# Side-chain replacements in a nanobody against IscX

The target is the bacterial Fe-S assembly protein IscX: MTEALYWDASYAVAKRLMTLYPDVDLETVTLRMIYNWVIALPEFQDDPQLANDELLEAIYQEWYEERNPL

The starting binder is a 124-residue nanobody: QVQLQESGGGLVQPGGSLRLSCAASGFSLVWLAMSWVRQAPGEGREWVSGIDPMEDRTDYADSVKGRFTIARDNVKNTLYLLMDSLKSDDTAVYYCAKLSWDNLMSDLSAVTSWGQGTQVTVSS

Predicted structure:
Amino acid sequence: MTEALYWDASYAVAKRLMTLYPDVDLETVTLRMIYNWVIALPEFQDDPQLANDELLEAIYQEWYEERNPL
Amino acid sequence: QVQLQESGGGLVQPGGSLRLSCAASGFSLVWLAMSWVRQAPGEGREWVSGIDPMEDRTDYADSVKGRFTIARDNVKNTLYLLMDSLKSDDTAVYYCAKLSWDNLMSDLSAVTSWGQGTQVTVSS
């Protein structure tokens, strides 16, 4: 069963993006890229118009932390 | 707690050069568009240049095109404006501006944070 994803589920969203783009250079990842990738996920069930800087930044930070533990 | 600190302004003769710096903290320059905006005494704010990290697209106001270069250093998280062939019309306070994630670099209504500015004076 695939879990539905919402904007505020930052860790789950980040994990999904990391699975799809395991080798992406986070130094090249913009918040607009994150927005475009998240709204294209088949699991994404939230309203695209509810995106904002804080939600997108949180997703980036979770992704960064997973790639750079400790 | 986003902070933008401009530096590198000063007094220069016409035809001179300056490099402005904007040290950013509390966010990453790679995330979103950034702009330089200037304000001459008694005037409104005028967009000068912007950089969109998503294709390294740069753009310039017609009044500075060919003379100014915008650049960034992602390691130092610092934005630059390289100004050559300065004219008296370039005299202004120059501000570094952070945009919202979804806005065009030249849209001043989309600025979410401003630096305190650095004075550039071109005087003969």

The site on IscX comprises helical residues E27, L31, R32, M33, Y35, N36, D53, L56, E57, Y60 and Y64, and loop residues V29, T30, A51 and N52. Numbering runs sequentially along each chain, without an antibody scheme.

All structures and binding outcomes here are computed, not measured. Each mutant is made from, and compared with, the baseline, meaning the best design so far.

## 1. K98->F + S100->G

Problem: What happens to affinity when K98->F + S100->G is introduced into CDR3?

Solution: Predicted affinity falls, so the starting design remains the baseline. Both original residues lightly touch target D53, and K98 also grazes E57. The mutant cannot be placed reliably. Losing a positive charge near these acids could hurt, as could a more flexible loop.

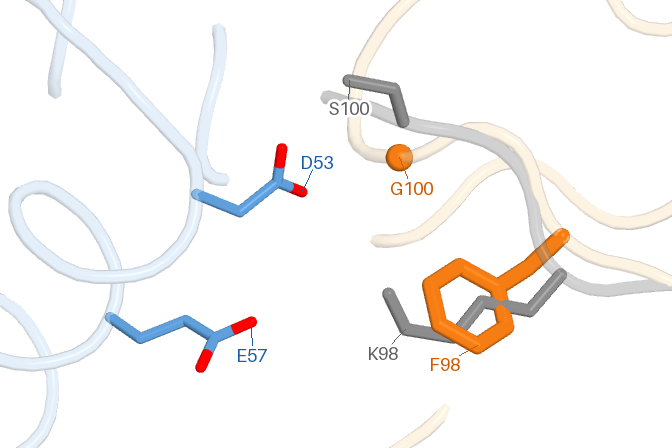
K98->F + S100->G is laid onto the baseline pose, with old side chains gray, new ones orange, and target D53 and E57 blue. The close-ups each come from a single predicted structure, whose polar contacts are dashed; the description keeps to bonds found in a majority of the models.

## 2. D102->R

Problem: Does D102->R in CDR3 leave binding intact?

Solution: Yes, predicted binding is essentially untouched, and the baseline stays. The aspartate only brushes target R32. Arginine also reaches target P48, Q49 and A51, but just as faintly, which may explain why reversing the charge matters so little.

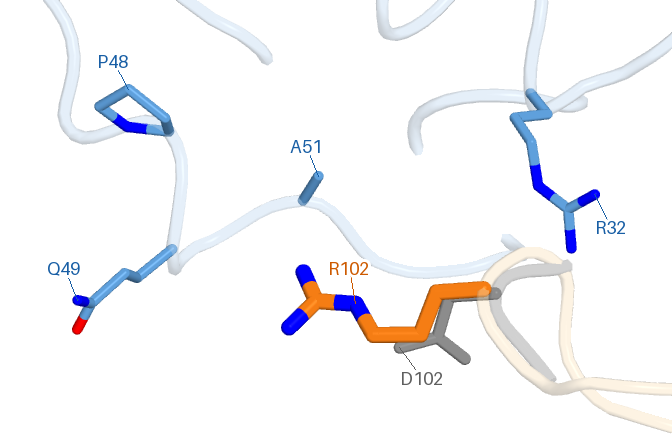
D102->R appears with target R32, P48, Q49 and A51.

## 3. L99->D

Problem: How does the CDR3 mutant L99->D compare with the baseline?

Solution: It is predicted to underperform and is dropped. L99 makes only glancing contact with target D53, and the mutant has no dependable pose. An aspartate might repel that acid, or the leucine might support the loop's shape.

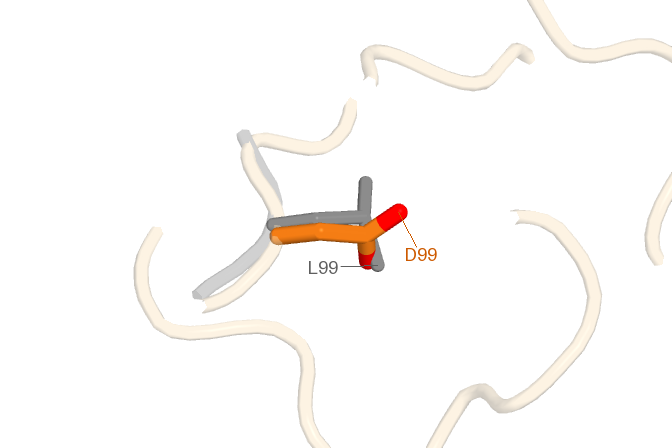
L99->D is shown with no target residue near enough to draw.

## 4. K98->T + N103->Y

Problem: Does K98->T + N103->Y in CDR3 make the binder less effective?

Solution: Yes, it is predicted to be less effective, and neither replacement is kept. In the baseline, K98 skims target D53 and E57, and N103 skims target R32. The mutant's placement is uncertain. Removing the lysine's charge is again a possible cause, but so is the tyrosine's bulk.

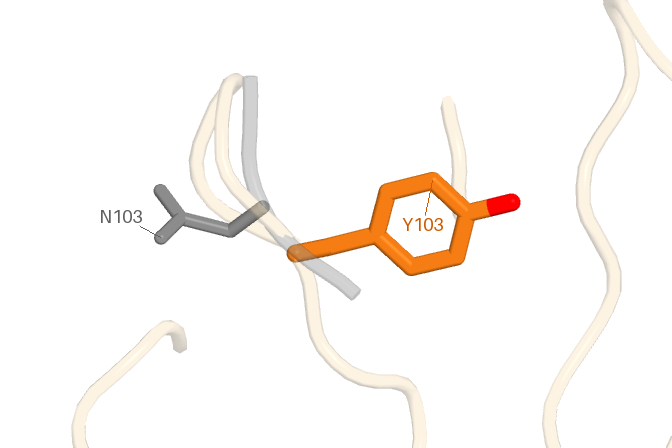
N103->Y is laid onto the baseline pose, with no target residue close enough to show.

## 5. L99->I + D102->L

Problem: How does L99->I + D102->L in CDR3 alter the interaction?

Solution: The modelled interaction is diminished, and the baseline stands. L99 and D102 have marginal contacts with target D53 and R32, respectively. With no trustworthy pose for the mutant, the contacts do not explain the loss.

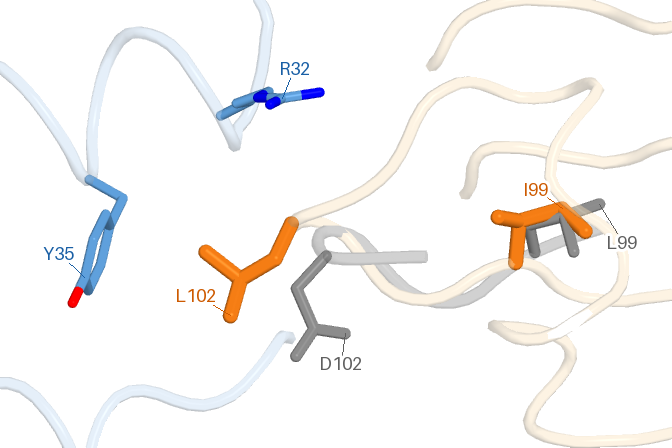
L99->I + D102->L appears with target R32 and Y35.

## 6. V30->S + L32->V

Problem: Will the target be bound less tightly after V30->S + L32->V in CDR1?

Solution: No, it is predicted to be bound more tightly, and this mutant becomes the baseline. Binder V30 rests against target E27 and T28, whereas serine only grazes E27, V29 and T30. Binder L32 hardly meets target L31 and D53, whereas valine settles against L31.

Elsewhere, binder K98 gains a salt bridge to target D53, and binder M54 stops packing against target R32. Smaller side chains may let the loops seat better, though neither replacement can take the credit alone.

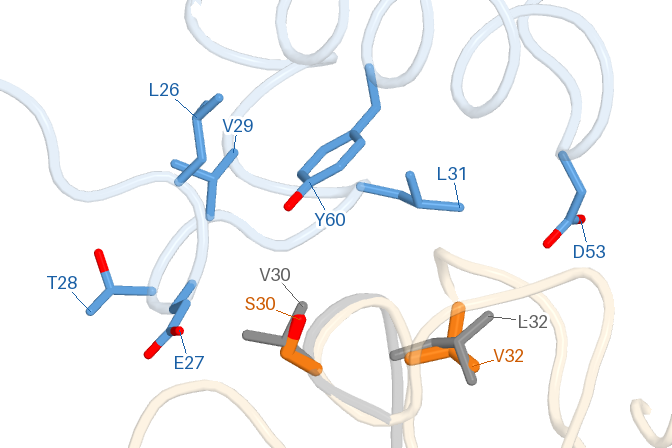
V30->S + L32->V appears with target residues including E27, T28, L31 and D53.

## 7. S28->R + M54->Y

Problem: What happens to affinity with S28->R in CDR1 and M54->Y in CDR2?

Solution: Predicted affinity rises sharply, and both replacements enter the baseline. S28 has no stable target contact, but arginine forms a salt bridge with target E27 and lies against Y60 and Y64. M54 packs against target T30 and M33, while tyrosine covers R32 and M33 and hydrogen-bonds to N36.

Each new side chain offers a packing surface with a charged or polar tip, which plausibly suits these mixed patches. Their separate shares of the gain are unknown.

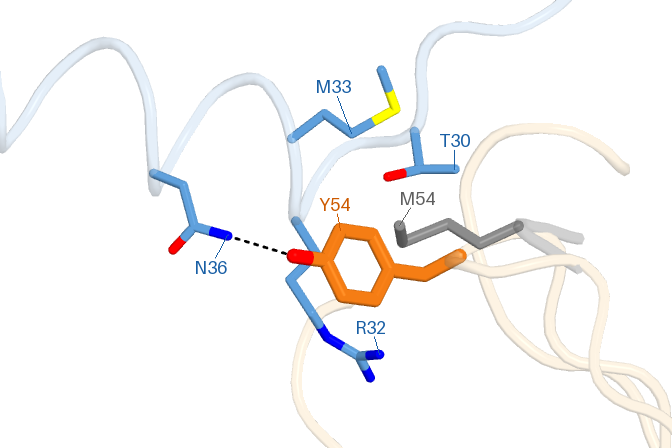
M54->Y appears with target T30, R32, M33 and N36.

## 8. W31->Q

Problem: Does W31->Q in CDR1 leave binding intact?

Solution: No, it severely impairs predicted binding, so W31 stays. The tryptophan lies against target L31, E57 and Y60, with a backbone-to-backbone hydrogen bond to L31. Glutamine keeps all of this except the E57 contact.

Binder Y54 also loses its contacts with target R32 and N36. New hydrogen bonds from binder S30 and S100 to target E27 and D53 do not compensate, suggesting that the broad indole ring matters more.

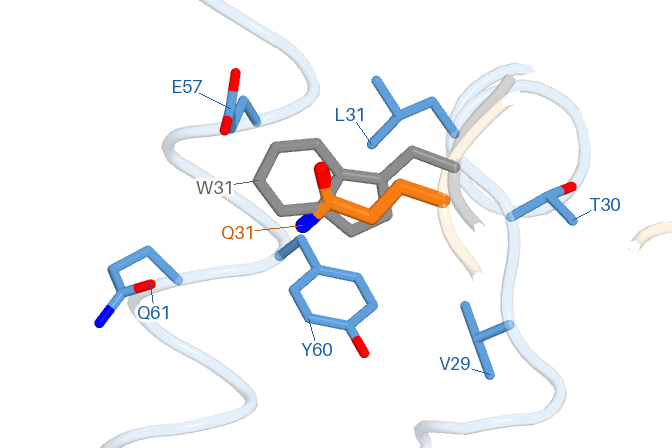
W31->Q appears with target residues including L31, E57 and Y60.

## 9. R28->M + Y54->Q

Problem: How does R28->M + Y54->Q, in CDR1 and CDR2, compare with the baseline?

Solution: It is expected to underperform and is set aside. Methionine still meets target Y60 but lacks arginine's salt bridge to E27 and its contact with Y64. Glutamine keeps target M33 but gives up R32 and N36. Binder D102 gains a backbone hydrogen bond to target R32, apparently too little to offset the missing charge and ring.

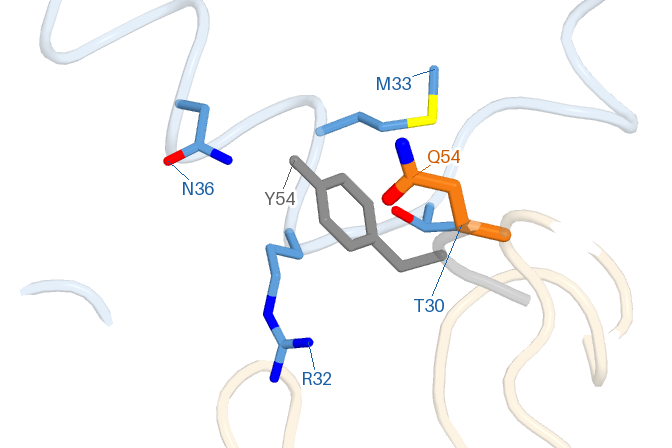
Y54->Q appears with target T30, R32, M33 and N36.

## 10. N103->G

Problem: Does N103->G in CDR3 make the binder less effective?

Solution: No, it is predicted to be more effective, and G103 joins the baseline. The asparagine only brushes target R32, and glycine makes no lasting contact. Nearby, however, binder W101 adds packing against target A51, and binder D102 gains a backbone hydrogen bond to target R32. Glycine's small size and backbone freedom may help its neighbours fit.

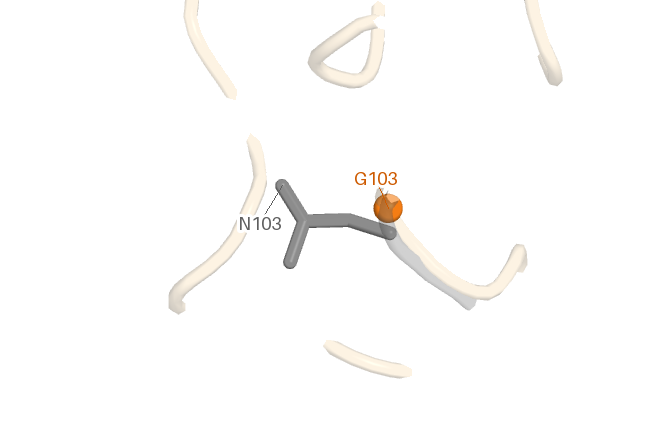
N103->G is shown with no target residue in drawing range.

## 11. W31->L

Problem: How does W31->L in CDR1 alter the interaction?

Solution: The modelled interaction is greatly diminished, and the baseline holds. Leucine preserves the backbone bond to target L31 and packs against target T30, L31 and Y60, but loses E57. Binder K98 gains a salt bridge to target E57, while binder D102 loses its bond to target R32. Hydrophobicity alone seems a poor substitute for a large, flat ring.

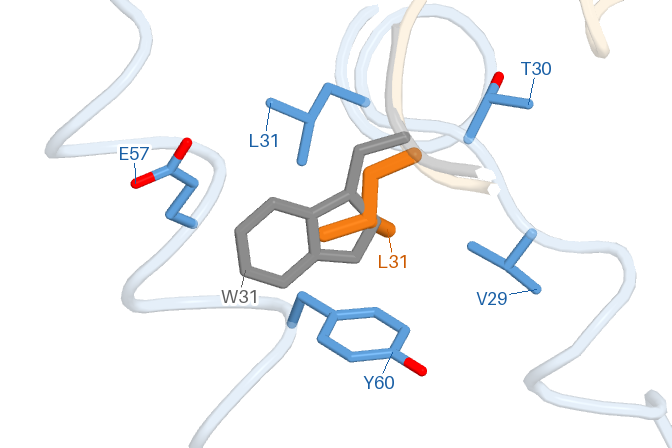
W31->L appears with target V29, T30, L31, E57 and Y60.

## 12. W101->V

Problem: Will the target be bound less tightly after W101->V in CDR3?

Solution: Yes, far less tightly in the prediction, so W101 is retained. The tryptophan nestles among target L31, R32, Y35, A51, N52, D53 and L56. Valine packs against only L31, D53 and L56, although its backbone keeps the bond to D53 and adds one to R32.

Binder V32, Y54 and D102 also lose contacts with target L31, N36 and R32, respectively. Valine is probably too small to fill this space and keep the surrounding loops seated.

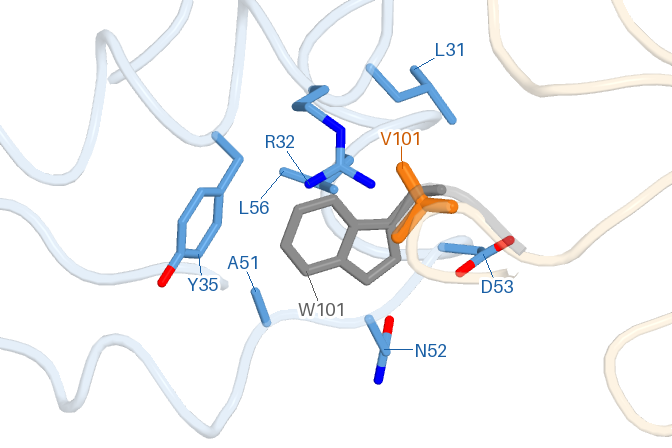
W101->V appears with target residues including L31, Y35, D53 and L56.

## 13. W31->L + R57->S

Problem: What happens to affinity with W31->L in CDR1 and R57->S in CDR2?

Solution: Predicted affinity falls, and the baseline is unchanged. Leucine again trades packing against target E57 for T30, and binder K98 bridges to E57. Binder R28 loses target Y60. The fall is milder than with W31->L alone, but binder position 57 has no steady target contact before or after, so the contacts leave the difference unexplained.

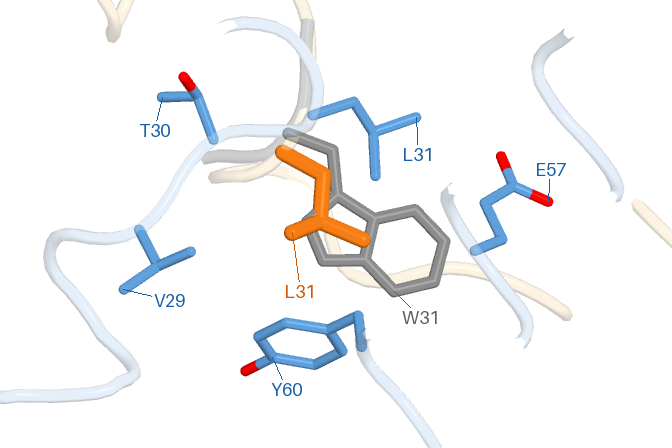
W31->L in this double mutant appears with target V29, T30, L31, E57 and Y60.

## 14. W31->V + D102->L

Problem: Does W31->V + D102->L, in CDR1 and CDR3, leave binding intact?

Solution: No, predicted binding is heavily impaired, and neither replacement is kept. Valine retains target L31 and Y60 but not E57. Leucine preserves the backbone bond from binder position 102 to target R32.

Binder Y54, K98 and W101 lose contacts with target N36, D53 and A51, respectively, while binder N74, S100 and W101 gain others with target E27, D53 and R32. The other mutants at position 31 make the missing tryptophan the likelier cause, though this pair does not isolate it.

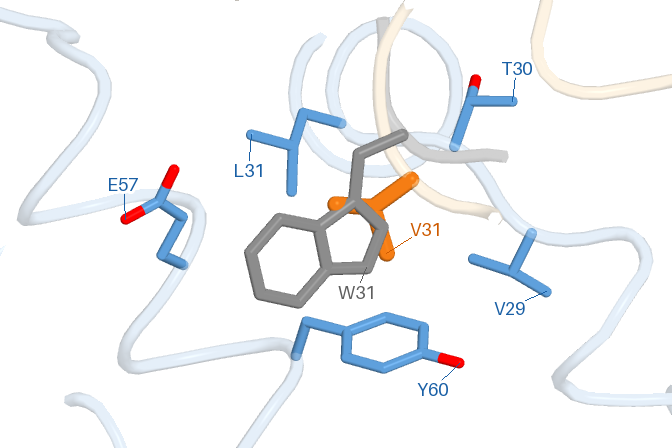
W31->V appears with target V29, T30, L31, E57 and Y60.

## 15. R28->H + V32->L

Problem: How does the CDR1 mutant R28->H + V32->L compare with the baseline?

Solution: It is predicted to underperform and is discarded. Histidine, shorter than arginine and mostly neutral, loses the salt bridge to target E27 and the tyrosine packing, merely grazing target Y60 and Q61. Leucine exchanges valine's packing against target L31 for faint contact with L31 and D53.

The salt bridge from binder K98 to target D53 also disappears. It arrives with V32 in mutant 6, hinting that valine helps position the lysine.

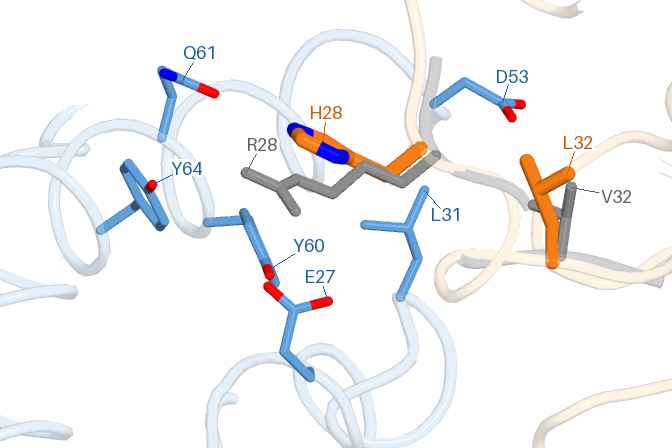
R28->H + V32->L appears with target E27, L31, D53, Y60, Q61 and Y64.

## 16. S30->R + Y54->S

Problem: Does S30->R + Y54->S, in CDR1 and CDR2, make the binder less effective?

Solution: Yes, it is computed to be less effective, and the baseline remains. Where binder S30 makes only light contact, arginine hydrogen-bonds to the backbone of target E27 and leans on T28. Serine at position 54, however, just skims target T30, abandoning R32, M33 and N36. Losing the tyrosine may outweigh anything the arginine adds.

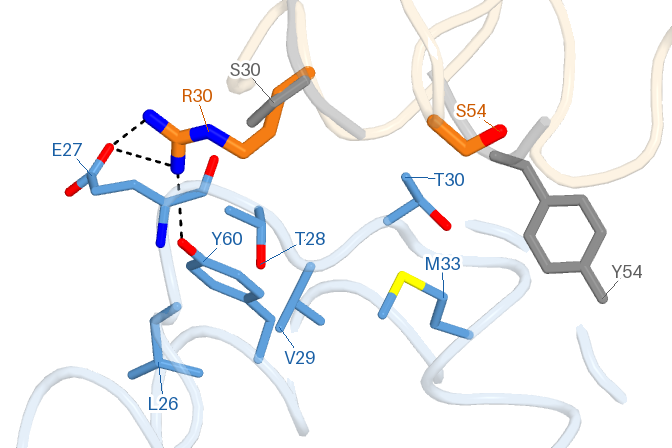
S30->R + Y54->S appears with target residues including E27, T28, T30 and M33.

## 17. W31->L + W101->K

Problem: How does W31->L + W101->K, in CDR1 and CDR3, alter the interaction?

Solution: The predicted interaction is drastically diminished, and both tryptophans stay. In the baseline they share target L31, with W31 extending to Y60 and W101 to Y35 and L56. The mutant yields no reliable pose, but the outcome agrees with the large losses on replacing either ring alone.

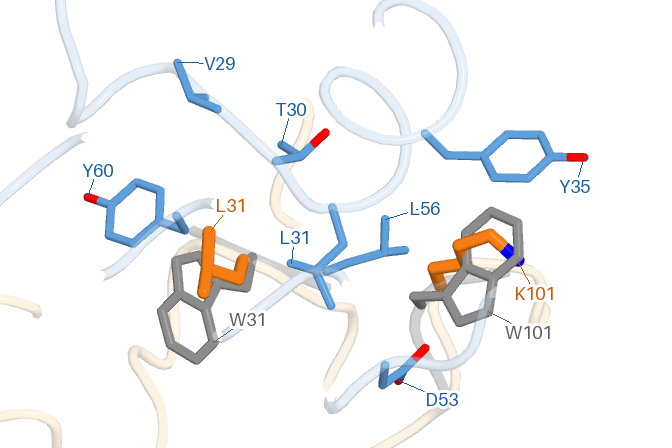
W31->L + W101->K appears with target residues including L31, Y35, L56 and Y60.

## 18. P53->N

Problem: Will the target be bound less tightly after P53->N in CDR2?

Solution: No, it is predicted to be bound about equally tightly, and the baseline keeps P53. Proline and asparagine both rest against target T30, so this contact does not seem to need proline's ring. Binder V32 and W101 lose packing against target L31 and A51, respectively, without evident cost.

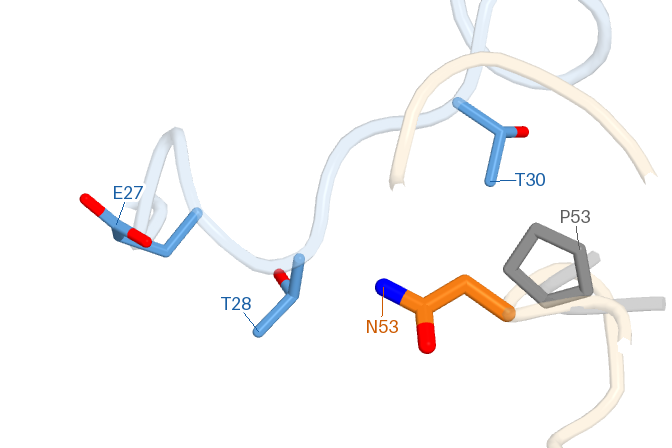
P53->N appears with target E27, T28 and T30.

## The resulting design

The best design is mutant 10, carrying S28->R + V30->S + L32->V + M54->Y + N103->G. It is predicted to bind far better than the start, and its interface is modelled with confidence.

Its sequence is: QVQLQESGGGLVQPGGSLRLSCAASGFRLSWVAMSWVRQAPGEGREWVSGIDPYEDRTDYADSVKGRFTIARDNVKNTLYLLMDSLKSDDTAVYYCAKLSWDGLMSDLSAVTSWGQGTQVTVSS

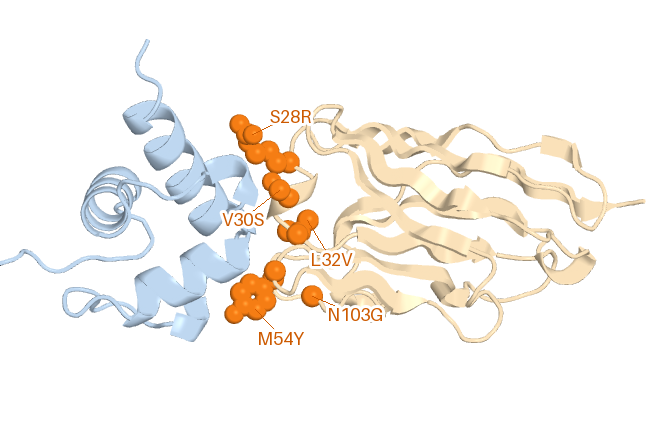
The whole complex shows the target in pale blue and the binder in pale orange, with side chains that differ from the start as orange spheres.

## What IscX wants from a binder

Above all, the predictions favor tryptophans at binder positions 31 and 101. Both pack against target L31, with W31 also covering E57 and Y60, and W101 filling the space by Y35, D53 and L56. Every smaller substitute tried lowers predicted binding, even when backbone hydrogen bonds survive.

Around these anchors, they favor a long, positive side chain at binder position 28, where arginine reaches target E27, Y60 and Y64, and a polar aromatic at 54, where tyrosine meets target R32, M33 and N36. Compact S30 and V32 are favored together, alongside a salt bridge from binder K98 to target D53. All these preferences rest on paired replacements, whereas glycine at 103 helps on its own.

Binder positions 53 and 102 tolerate asparagine and arginine, respectively. The predictions argue against shrinking the aromatic contacts, placing an acid at 99, or removing the positive charges at 28 and 98 that face the target's acidic residues.